# Nanobody substitutions against an X8 domain-containing protein

The target is an X8 domain-containing protein from Mesangiospermae.

Target sequence, possibly a single domain of the protein: MCKHLSFFLLLFSFISGGTLMKINGQKTWCIAKPSSDQATLLTNINYACSKVDCQIIQKGCPCFNPDNLINHASIAMNLYYQSMGRNVWNCDFKGSGLIVITDPSYGNCLYV

Starting nanobody, numbered sequentially along the chain: QVQLQESGGGLVQAGGSLRLSCTTSGFTPRAYVSSWFRQAPGEEREFVGAILSITGSTDYADSVKGRFTISRDNAKNTFYLQMNSLKTEDTAVYYCAKATGPDYITSPKAYDYWGQGTQVTVSS

Backbone model:
Amino acid sequence: MCKHLSFFLLLFSFISGGTLMKINGQKTWCIAKPSSDQATLLTNINYACSKVDCQIIQKGCPCFNPDNLINHASIAMNLYYQSMGRNVWNCDFKGSGLIVITDPSYGNCLYV
Amino acid sequence: QVQLQESGGGLVQAGGSLRLSCTTSGFTPRAYVSSWFRQAPGEEREFVGAILSITGSTDYADSVKGRFTISRDNAKNTFYLQMNSLKTEDTAVYYCAKATGPDYITSPKAYDYWGQGTQVTVSS
Repeated sequence: MCKHLSFFLLLFSFISGGTLMKINGQKTWCIAKPSSDQATLLTNINYACSKVDCQIIQKGCPCFNPDNLINHASIAMNLYYQSMGRNVWNCDFKGSGLIVITDPSYGNCLYV
Repeated sequence: QVQLQESGGGLVQAGGSLRLSCTTSGFTPRAYVSSWFRQAPGEEREFVGAILSITGSTDYADSVKGRFTISRDNAKNTFYLQMNSLKTEDTAVYYCAKATGPDYITSPKAYDYWGQGTQVTVSS
């Protein structure tokens, strides 16, 4: 799925640009705390992805690499956090979430 | 409607290997966790390991790390527990389980679907 979508999305994104973000400078993101253990990160990925579409972290998709749990959990937790309206409690994840004010996007992996 | 069936259990000498299989019939949600638990007589069910559907990421109980490996074959709707360097302490009934969105992947209470169990006996 994402191999074809990523290629077209990258090409069209450079031409069309992104228009989803119009912010007054108060946007926040939810990421996983670096100290989170493996069982917590796996739990957070599965919980978040049961509530929102996590296709972007599947193999062949823009946010799969780097292939590690901190990366995948951060993207999944943020997808959930944004979908719920960025309430502080939606980034708690039993104390494993961290709210940040700097866009954590990298390479072709754009955090929403 | 969703059914899980373990197979591959049996008697094995310490130091030996076994491979358990868990075959699922019925629709499986897109995001779920597949796990192995075990229960020795008089004990509570103990987490052995899990694999996430989304990424294929795994986690294992400390007591089995380096000896047990979970893998899957999505074409066959089957996931596996490869058990190497078996110890008498590994003797238990092994259960496969699946859940969507478990509150904590190591807790048996978080799992919605369970197999009937397969006995693994490790003799000295």

All structures and effects of substitutions described here are computed predictions, not measurements.

## Trial 1: T55S, T58S, Y104D and I105V

The starting nanobody is the first reference. Its T55 contacts target I57 and H72, and T58 makes a backbone hydrogen bond to target Q38. Binder Y104 and I105 meet target A39, with I105 also reaching L42 and T43.

Together, the substitutions are predicted to be strongly deleterious. The variant cannot be placed reliably on the target, and no single change can be blamed.

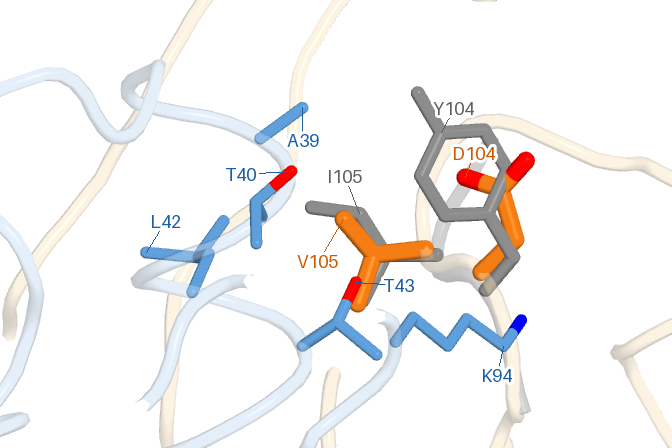
Binder I105V and Y104D near target A39, L42 and T43, with old side chains in gray, new ones in orange and target residues in blue. These views use one predicted model apiece and draw its polar contacts as dashes; the discussion ignores those that don't recur across predictions.

## Trial 2: D59S

Binder D59, in CDR2, rests against target Q38 and L42. Serine is expected to hurt. It only grazes those residues, and binder T58 loses its backbone hydrogen bond to Q38, suggesting that the larger aspartate helps seat this stretch of the loop.

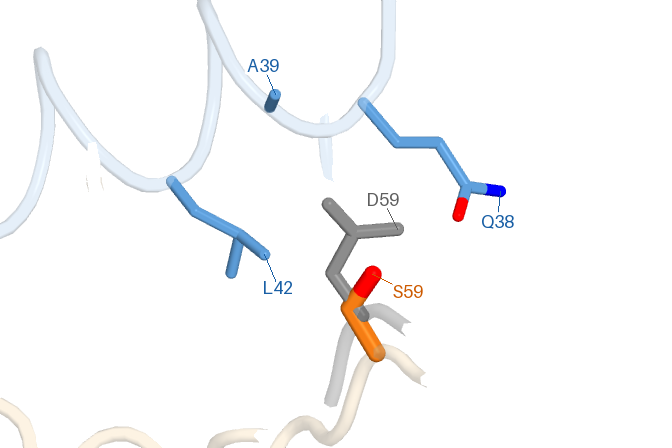
Binder D59S beside target Q38, A39 and L42.

## Trial 3: I54N

In the same loop, binder I54 lies against target I57 and Q58. Asparagine is predicted to be highly deleterious, leaving no dependable model of the complex. A polar amide is probably a poor replacement for isoleucine's nonpolar surface.

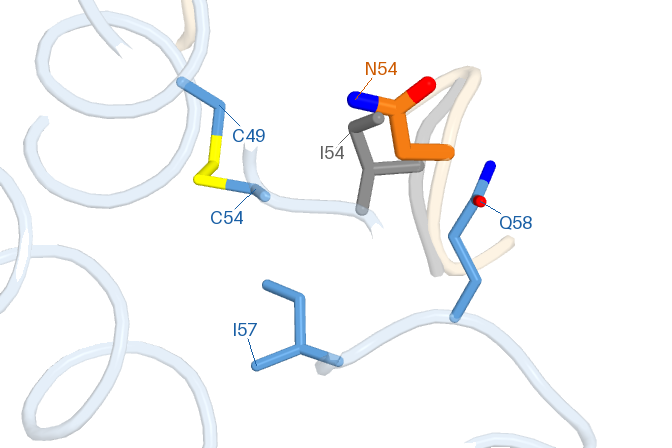
Binder I54N, overlaid on the reference pose, near target C49, I57 and Q58.

## Trial 4: A31V

Binder A31, in CDR1, touches target C49. Valine is predicted to be beneficial, and this variant becomes the reference.

V31 reaches target N46 and S50 as well as C49. The broader packing from its branched side chain apparently outweighs losses elsewhere: binder I54 leaves target I57, and binder T58 gives up its backbone hydrogen bond to target Q38.

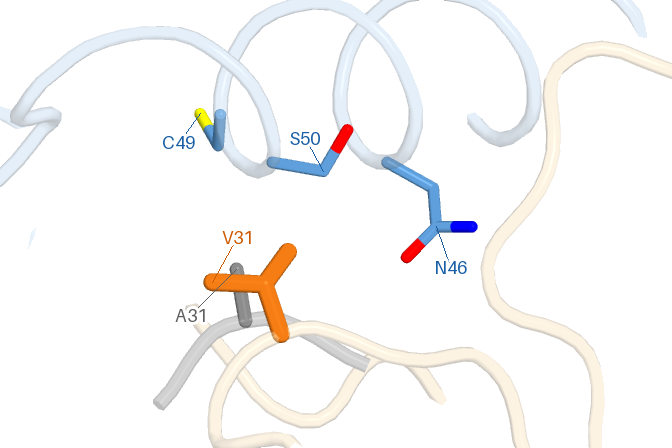
Binder A31V beside target N46, C49 and S50.

## Trial 5: Y32T, T55S, S57L and P102K

Binder Y32 makes a backbone hydrogen bond to target N46, while binder T55, S57 and P102 contact target I57, L69 and Y47, respectively. The combination is expected to hurt badly. No credible pose emerges, and with all three CDRs altered, the cause cannot be located.

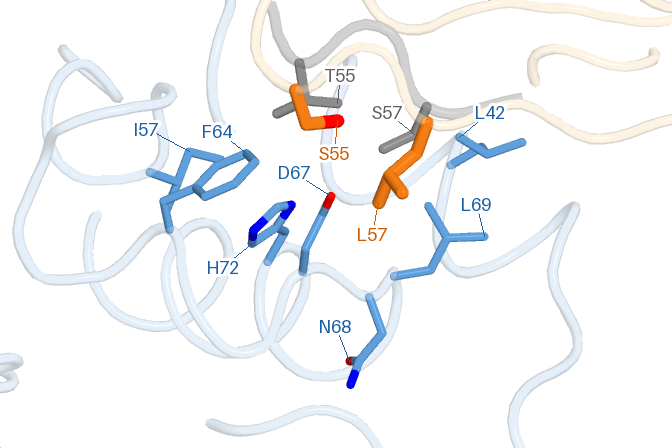
Binder S57L and T55S near target I57, L69 and H72.

## Trial 6: V31G, D103V, Y104D and I105V

Binder V31 covers target N46, C49 and S50. In CDR3, D103 forms a salt bridge with target K94, Y104 hydrogen-bonds to target D37, and I105 sits against target A39, L42 and T43.

This set is predicted to be strongly deleterious, and the binder's placement becomes uncertain. Trimming several packing side chains while removing a salt bridge may cost too much at once.

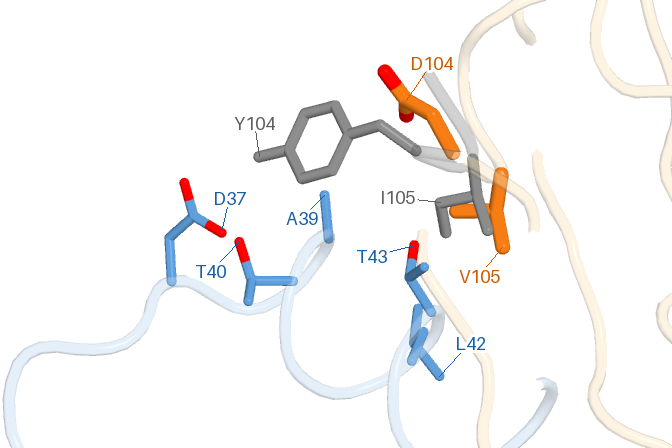
Binder I105V and Y104D near target D37, A39, L42 and T43.

## Trial 7: V33N

Binder V33, in CDR1, only brushes target N46. Asparagine is expected to hurt severely, and no reliable pose remains. So light a contact does not explain the effect; valine may instead help to shape the loop.

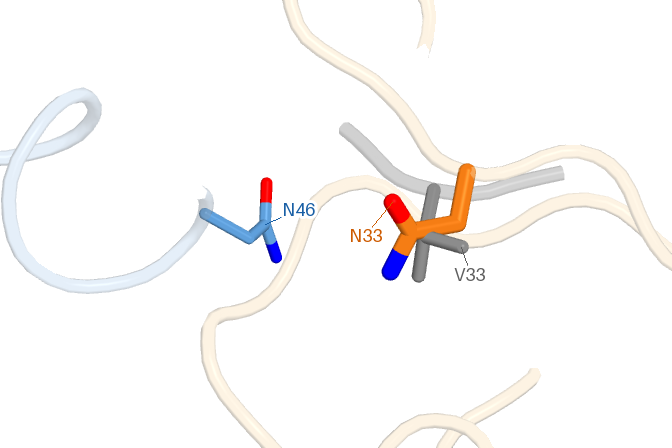
Binder V33N beside target N46.

## Trial 8: T55S

Binder T55 leans on target I57. Serine alone is predicted to be highly deleterious. The I57 contact disappears, leaving a faint touch on target H72.

Serine keeps threonine's hydroxyl but lacks its methyl group, so that methyl probably supplies important packing. Its removal may have contributed to trials 1 and 5.

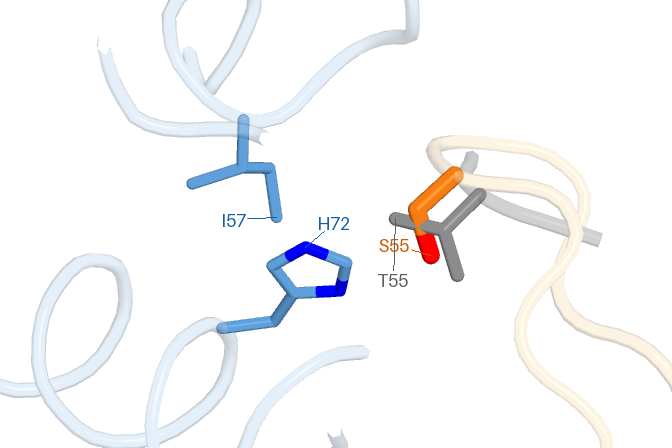
Binder T55S near target I57 and H72.

## Trial 9: Y32L

Binder Y32 engages target N46 through a backbone hydrogen bond. Leucine is expected to hurt greatly, and the complex cannot be modelled with confidence. The backbone bond alone does not account for this, but the aromatic ring might brace CDR1 in a suitable conformation.

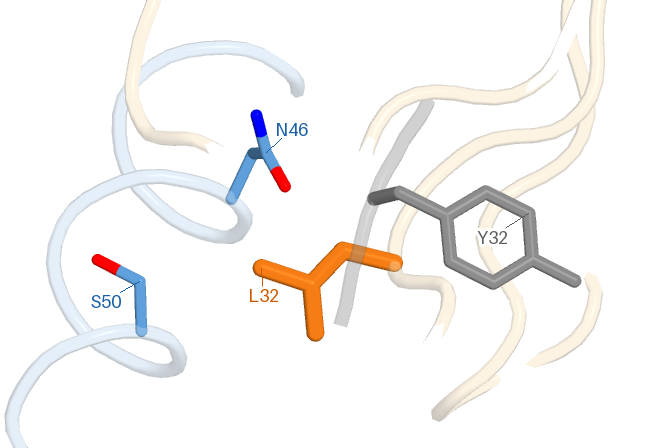
Binder Y32L near target N46 and S50.

## Trial 10: V31A, S57H, Y104F and P108L

Binder V31 contacts target N46, C49 and S50, and S57 meets target L69. Binder Y104 hydrogen-bonds to target D37 and lies over A39 and T40, while binder P108 has no consistent partner.

The set is predicted to be strongly deleterious. H57 adds contact with target N68 and a hydrogen bond to H72, and binder T58 regains its bond to target Q38. However, A31 loses target N46, and F104, lacking a hydroxyl, loses the D37 bond. These losses may outweigh the gains, though the effects are not separated.

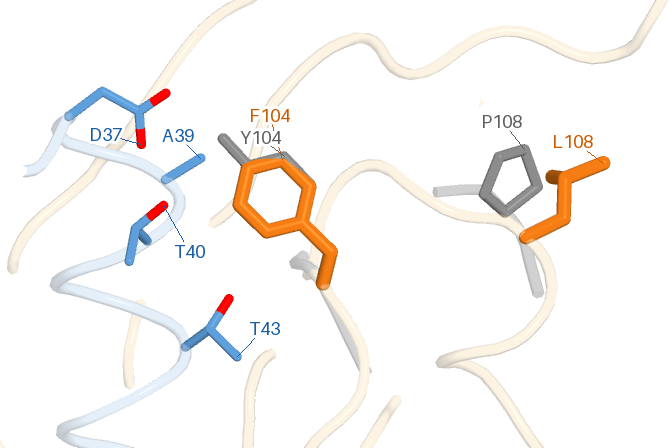
Binder Y104F and P108L, shown with target D37, A39 and T40.

## Trial 11: V31A, T100S, P102K and I105V

Binder V31 contacts target N46, C49 and S50, while T100 skims N46 and S50. Binder P102 meets target Y47, and I105 covers target A39, L42 and T43.

These substitutions are expected to hurt. V105 preserves isoleucine's contacts and binder I54 regains target I57, but A31 keeps only C49, S100 only grazes N46, and K102 finds no steady partner. Undoing the favorable A31V plausibly explains part of the decline.

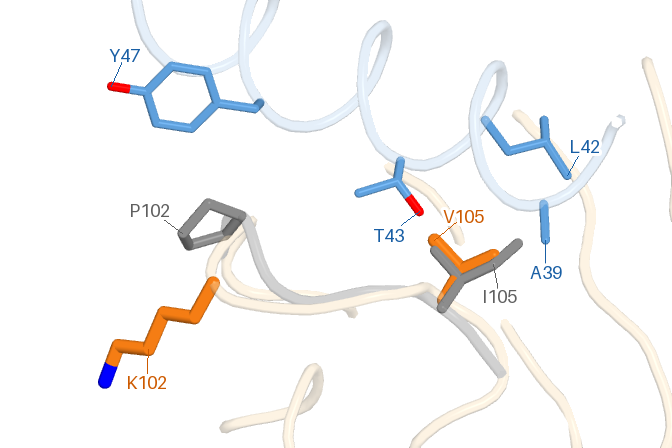
Binder I105V and P102K near target A39, L42, T43 and Y47.

## Trial 12: I54H

In the current reference, binder I54 contacts target Q58. Histidine is predicted to be severely deleterious, with no trustworthy placement. Histidine and asparagine differ in shape but are both more polar than isoleucine, which suggests a need for an aliphatic side chain here.

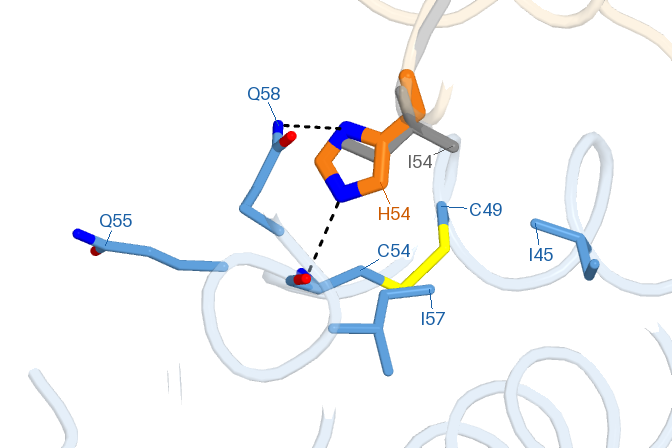
Binder I54H near target I45, C49, I57 and Q58.

## Trial 13: Y104W

Binder Y104 hydrogen-bonds to target D37 and rests on A39 and T40. Tryptophan is expected to hurt. Its ring contacts target T40 and T43 without the D37 bond. Binder V31 and Y32 also lose their interactions with target N46, and binder D103 loses its salt bridge to target K94. The bulkier ring may shift the whole binder.

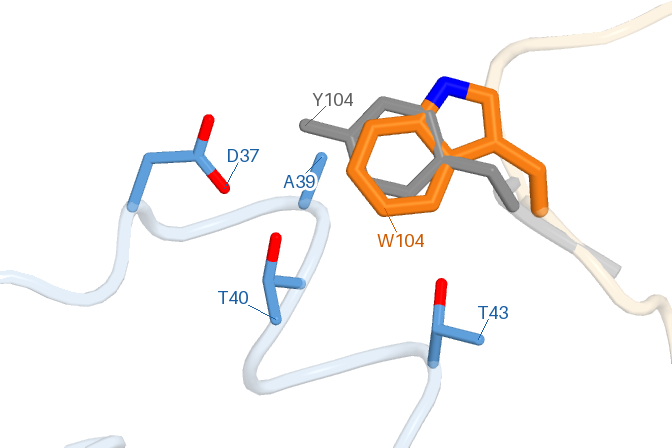
Binder Y104W beside target D37, A39, T40 and T43.

## Trial 14: P102K

Binder P102, in CDR3, sits against target Y47. On its own, lysine is predicted to be beneficial, and it joins A31V in the reference.

K102 keeps the Y47 contact, and binder G101 gains a backbone hydrogen bond to target N46, although the D103 salt bridge is lost. Removing proline's ring may let the backbone adjust while lysine's methylene groups lie against the tyrosine. In trials 5 and 11, the accompanying substitutions apparently masked this benefit.

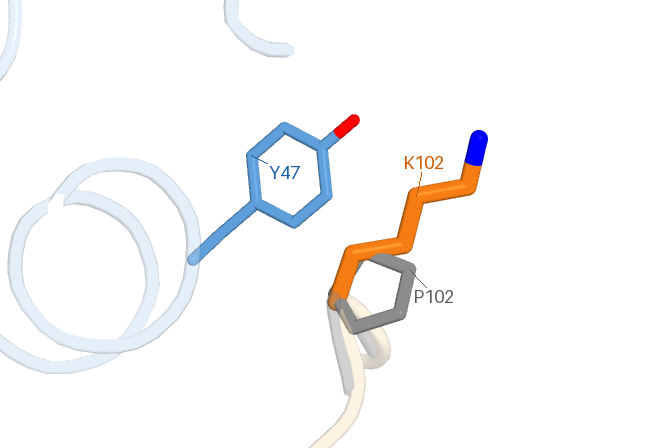
Binder P102K beside target Y47.

## Trial 15: T55Y, S57Y, D103Y and Y104N

Binder T55 and S57 contact target I57 and L69, respectively. Binder D103 lightly touches target T43 and K94, while Y104 now hydrogen-bonds to target T40 and contacts T43.

The combination is expected to hurt badly, and it yields no convincing pose. The new tyrosines may crowd the interface, but their individual effects are unknown.

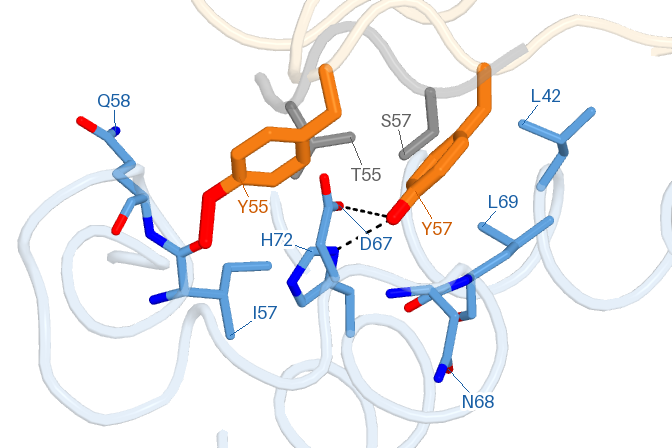
Binder S57Y and T55Y near target I57, L69 and H72.

## Trial 16: L52F, S57D, D59E and Y104F

In CDR2, binder L52 contacts target L42, I45 and N46, S57 meets target L69, and D59 meets target Q38 and L42. Binder Y104 hydrogen-bonds to target T40.

This set is predicted to be strongly deleterious. F52 extends to target C49, and D57 bonds to target H72 but lies near the negatively charged D67. E59 loses L42, and F104 loses the T40 bond. Binder Y32 and G101 no longer bond to target N46, and K102 leaves target Y47. Charge repulsion and added bulk could both contribute.

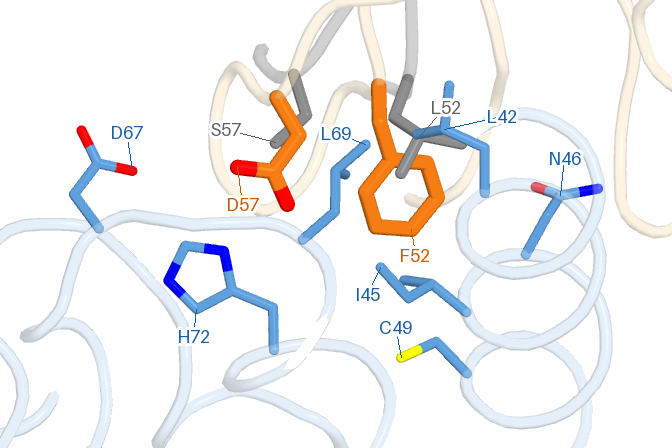
Binder L52F and S57D near target L42, I45, D67 and H72.

## Trial 17: G56D, S57H, Y104V and P108L

Binder S57 contacts target L69, and Y104 engages target T40 and T43. Neither binder G56 nor P108 touches the target consistently. The set is expected to help, and all four substitutions enter the reference.

H57 lies against target N68, L69 and H72 and hydrogen-bonds to H72, while binder T58 recovers its backbone bond to target Q38. V104 only skims target T43 and K94, and D56 and L108 make no steady contact. Histidine's broader fit is a plausible explanation, but it is never isolated, and S57H and P108L also appear in the unfavorable trial 10.

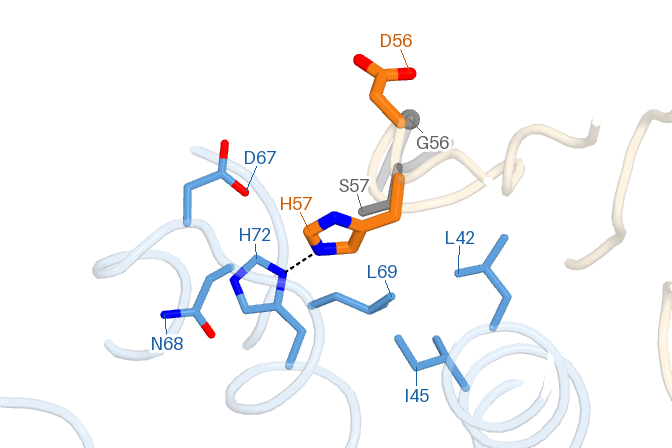
Binder S57H and G56D, shown with target D67, N68, L69 and H72.

## Trial 18: V33T

Binder V33 now rests against target N46. Threonine is predicted to be deleterious. It gains hydrogen bonding to N46, including through the backbone, but binder I54 loses its contact with target C49. Taken with V33N, this suggests that nonpolar character matters more here than extra hydrogen bonds.

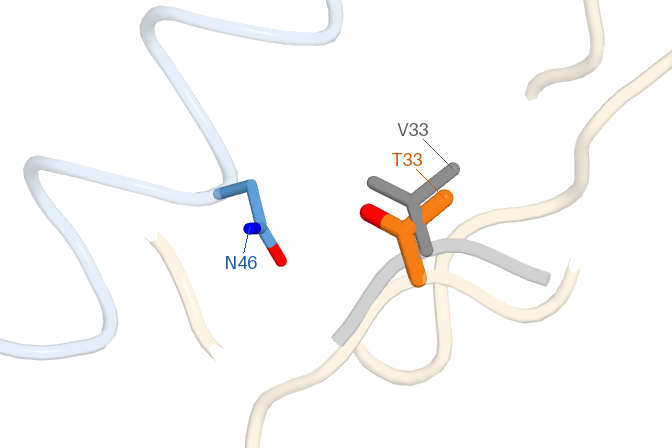
Binder V33T beside target N46.

## Trial 19: L52K

Binder L52 nestles against target L42, I45 and N46. Lysine is expected to hurt severely, and the binder has no well-defined placement. Burying a charge against this largely hydrophobic patch is the likely problem.

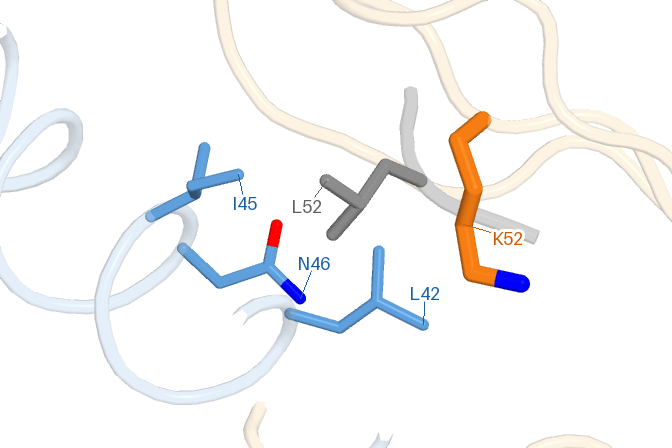
Binder L52K near target L42, I45 and N46.

## The resulting design

The best design comes from trial 17 and carries A31V, G56D, S57H, P102K, Y104V and P108L. It is predicted to be far better than the starting nanobody, and its interface is modelled with confidence.

Final sequence: QVQLQESGGGLVQAGGSLRLSCTTSGFTPRVYVSSWFRQAPGEEREFVGAILSITDHTDYADSVKGRFTISRDNAKNTFYLQMNSLKTEDTAVYYCAKATGKDVITSLKAYDYWGQGTQVTVSS

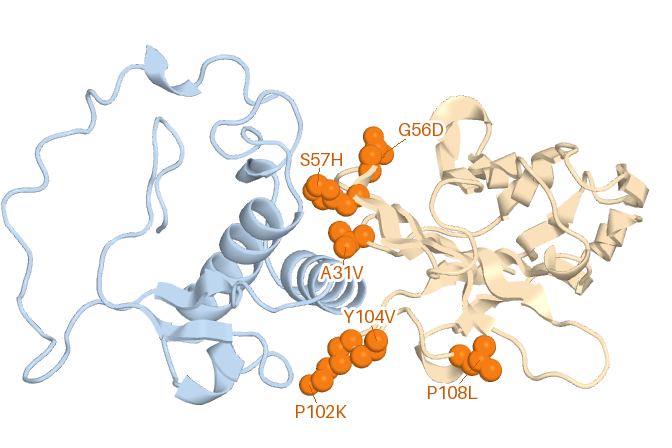
The final complex, with the target in pale blue, the binder in pale orange and side chains that differ from the start as orange spheres.

## What this target wants from a binder

The predictions favor nonpolar side chains of moderate size along the target's helical stretch from Q38 to S50. Binder V31, V33, L52, I54 and I105 cover this surface, and K102 meets target Y47. Backbone hydrogen bonds link binder Y32, T58 and I105 to target N46, Q38 and T43, respectively. Valine at 31 and lysine at 102 have the clearest support, since each is predicted to help on its own.

Elsewhere on the binder, the predictions favor keeping tyrosine at 32, threonine at 55 against target I57, and aspartate at 59 against target Q38. Histidine at 57 appears to suit target N68, L69 and H72, although its support, like that for D56, V104 and L108, comes only from a combination.

They disfavor polar replacements at binder positions 33 and 54, lysine at 52, leucine at 32, serine at 55 or 59, and tryptophan at 104. A negative charge at binder 57, close to target D67, may also be worth avoiding. Polar contacts alone are a poor guide: V33T adds hydrogen bonding and is expected to hurt, whereas P102K costs a salt bridge and is expected to help.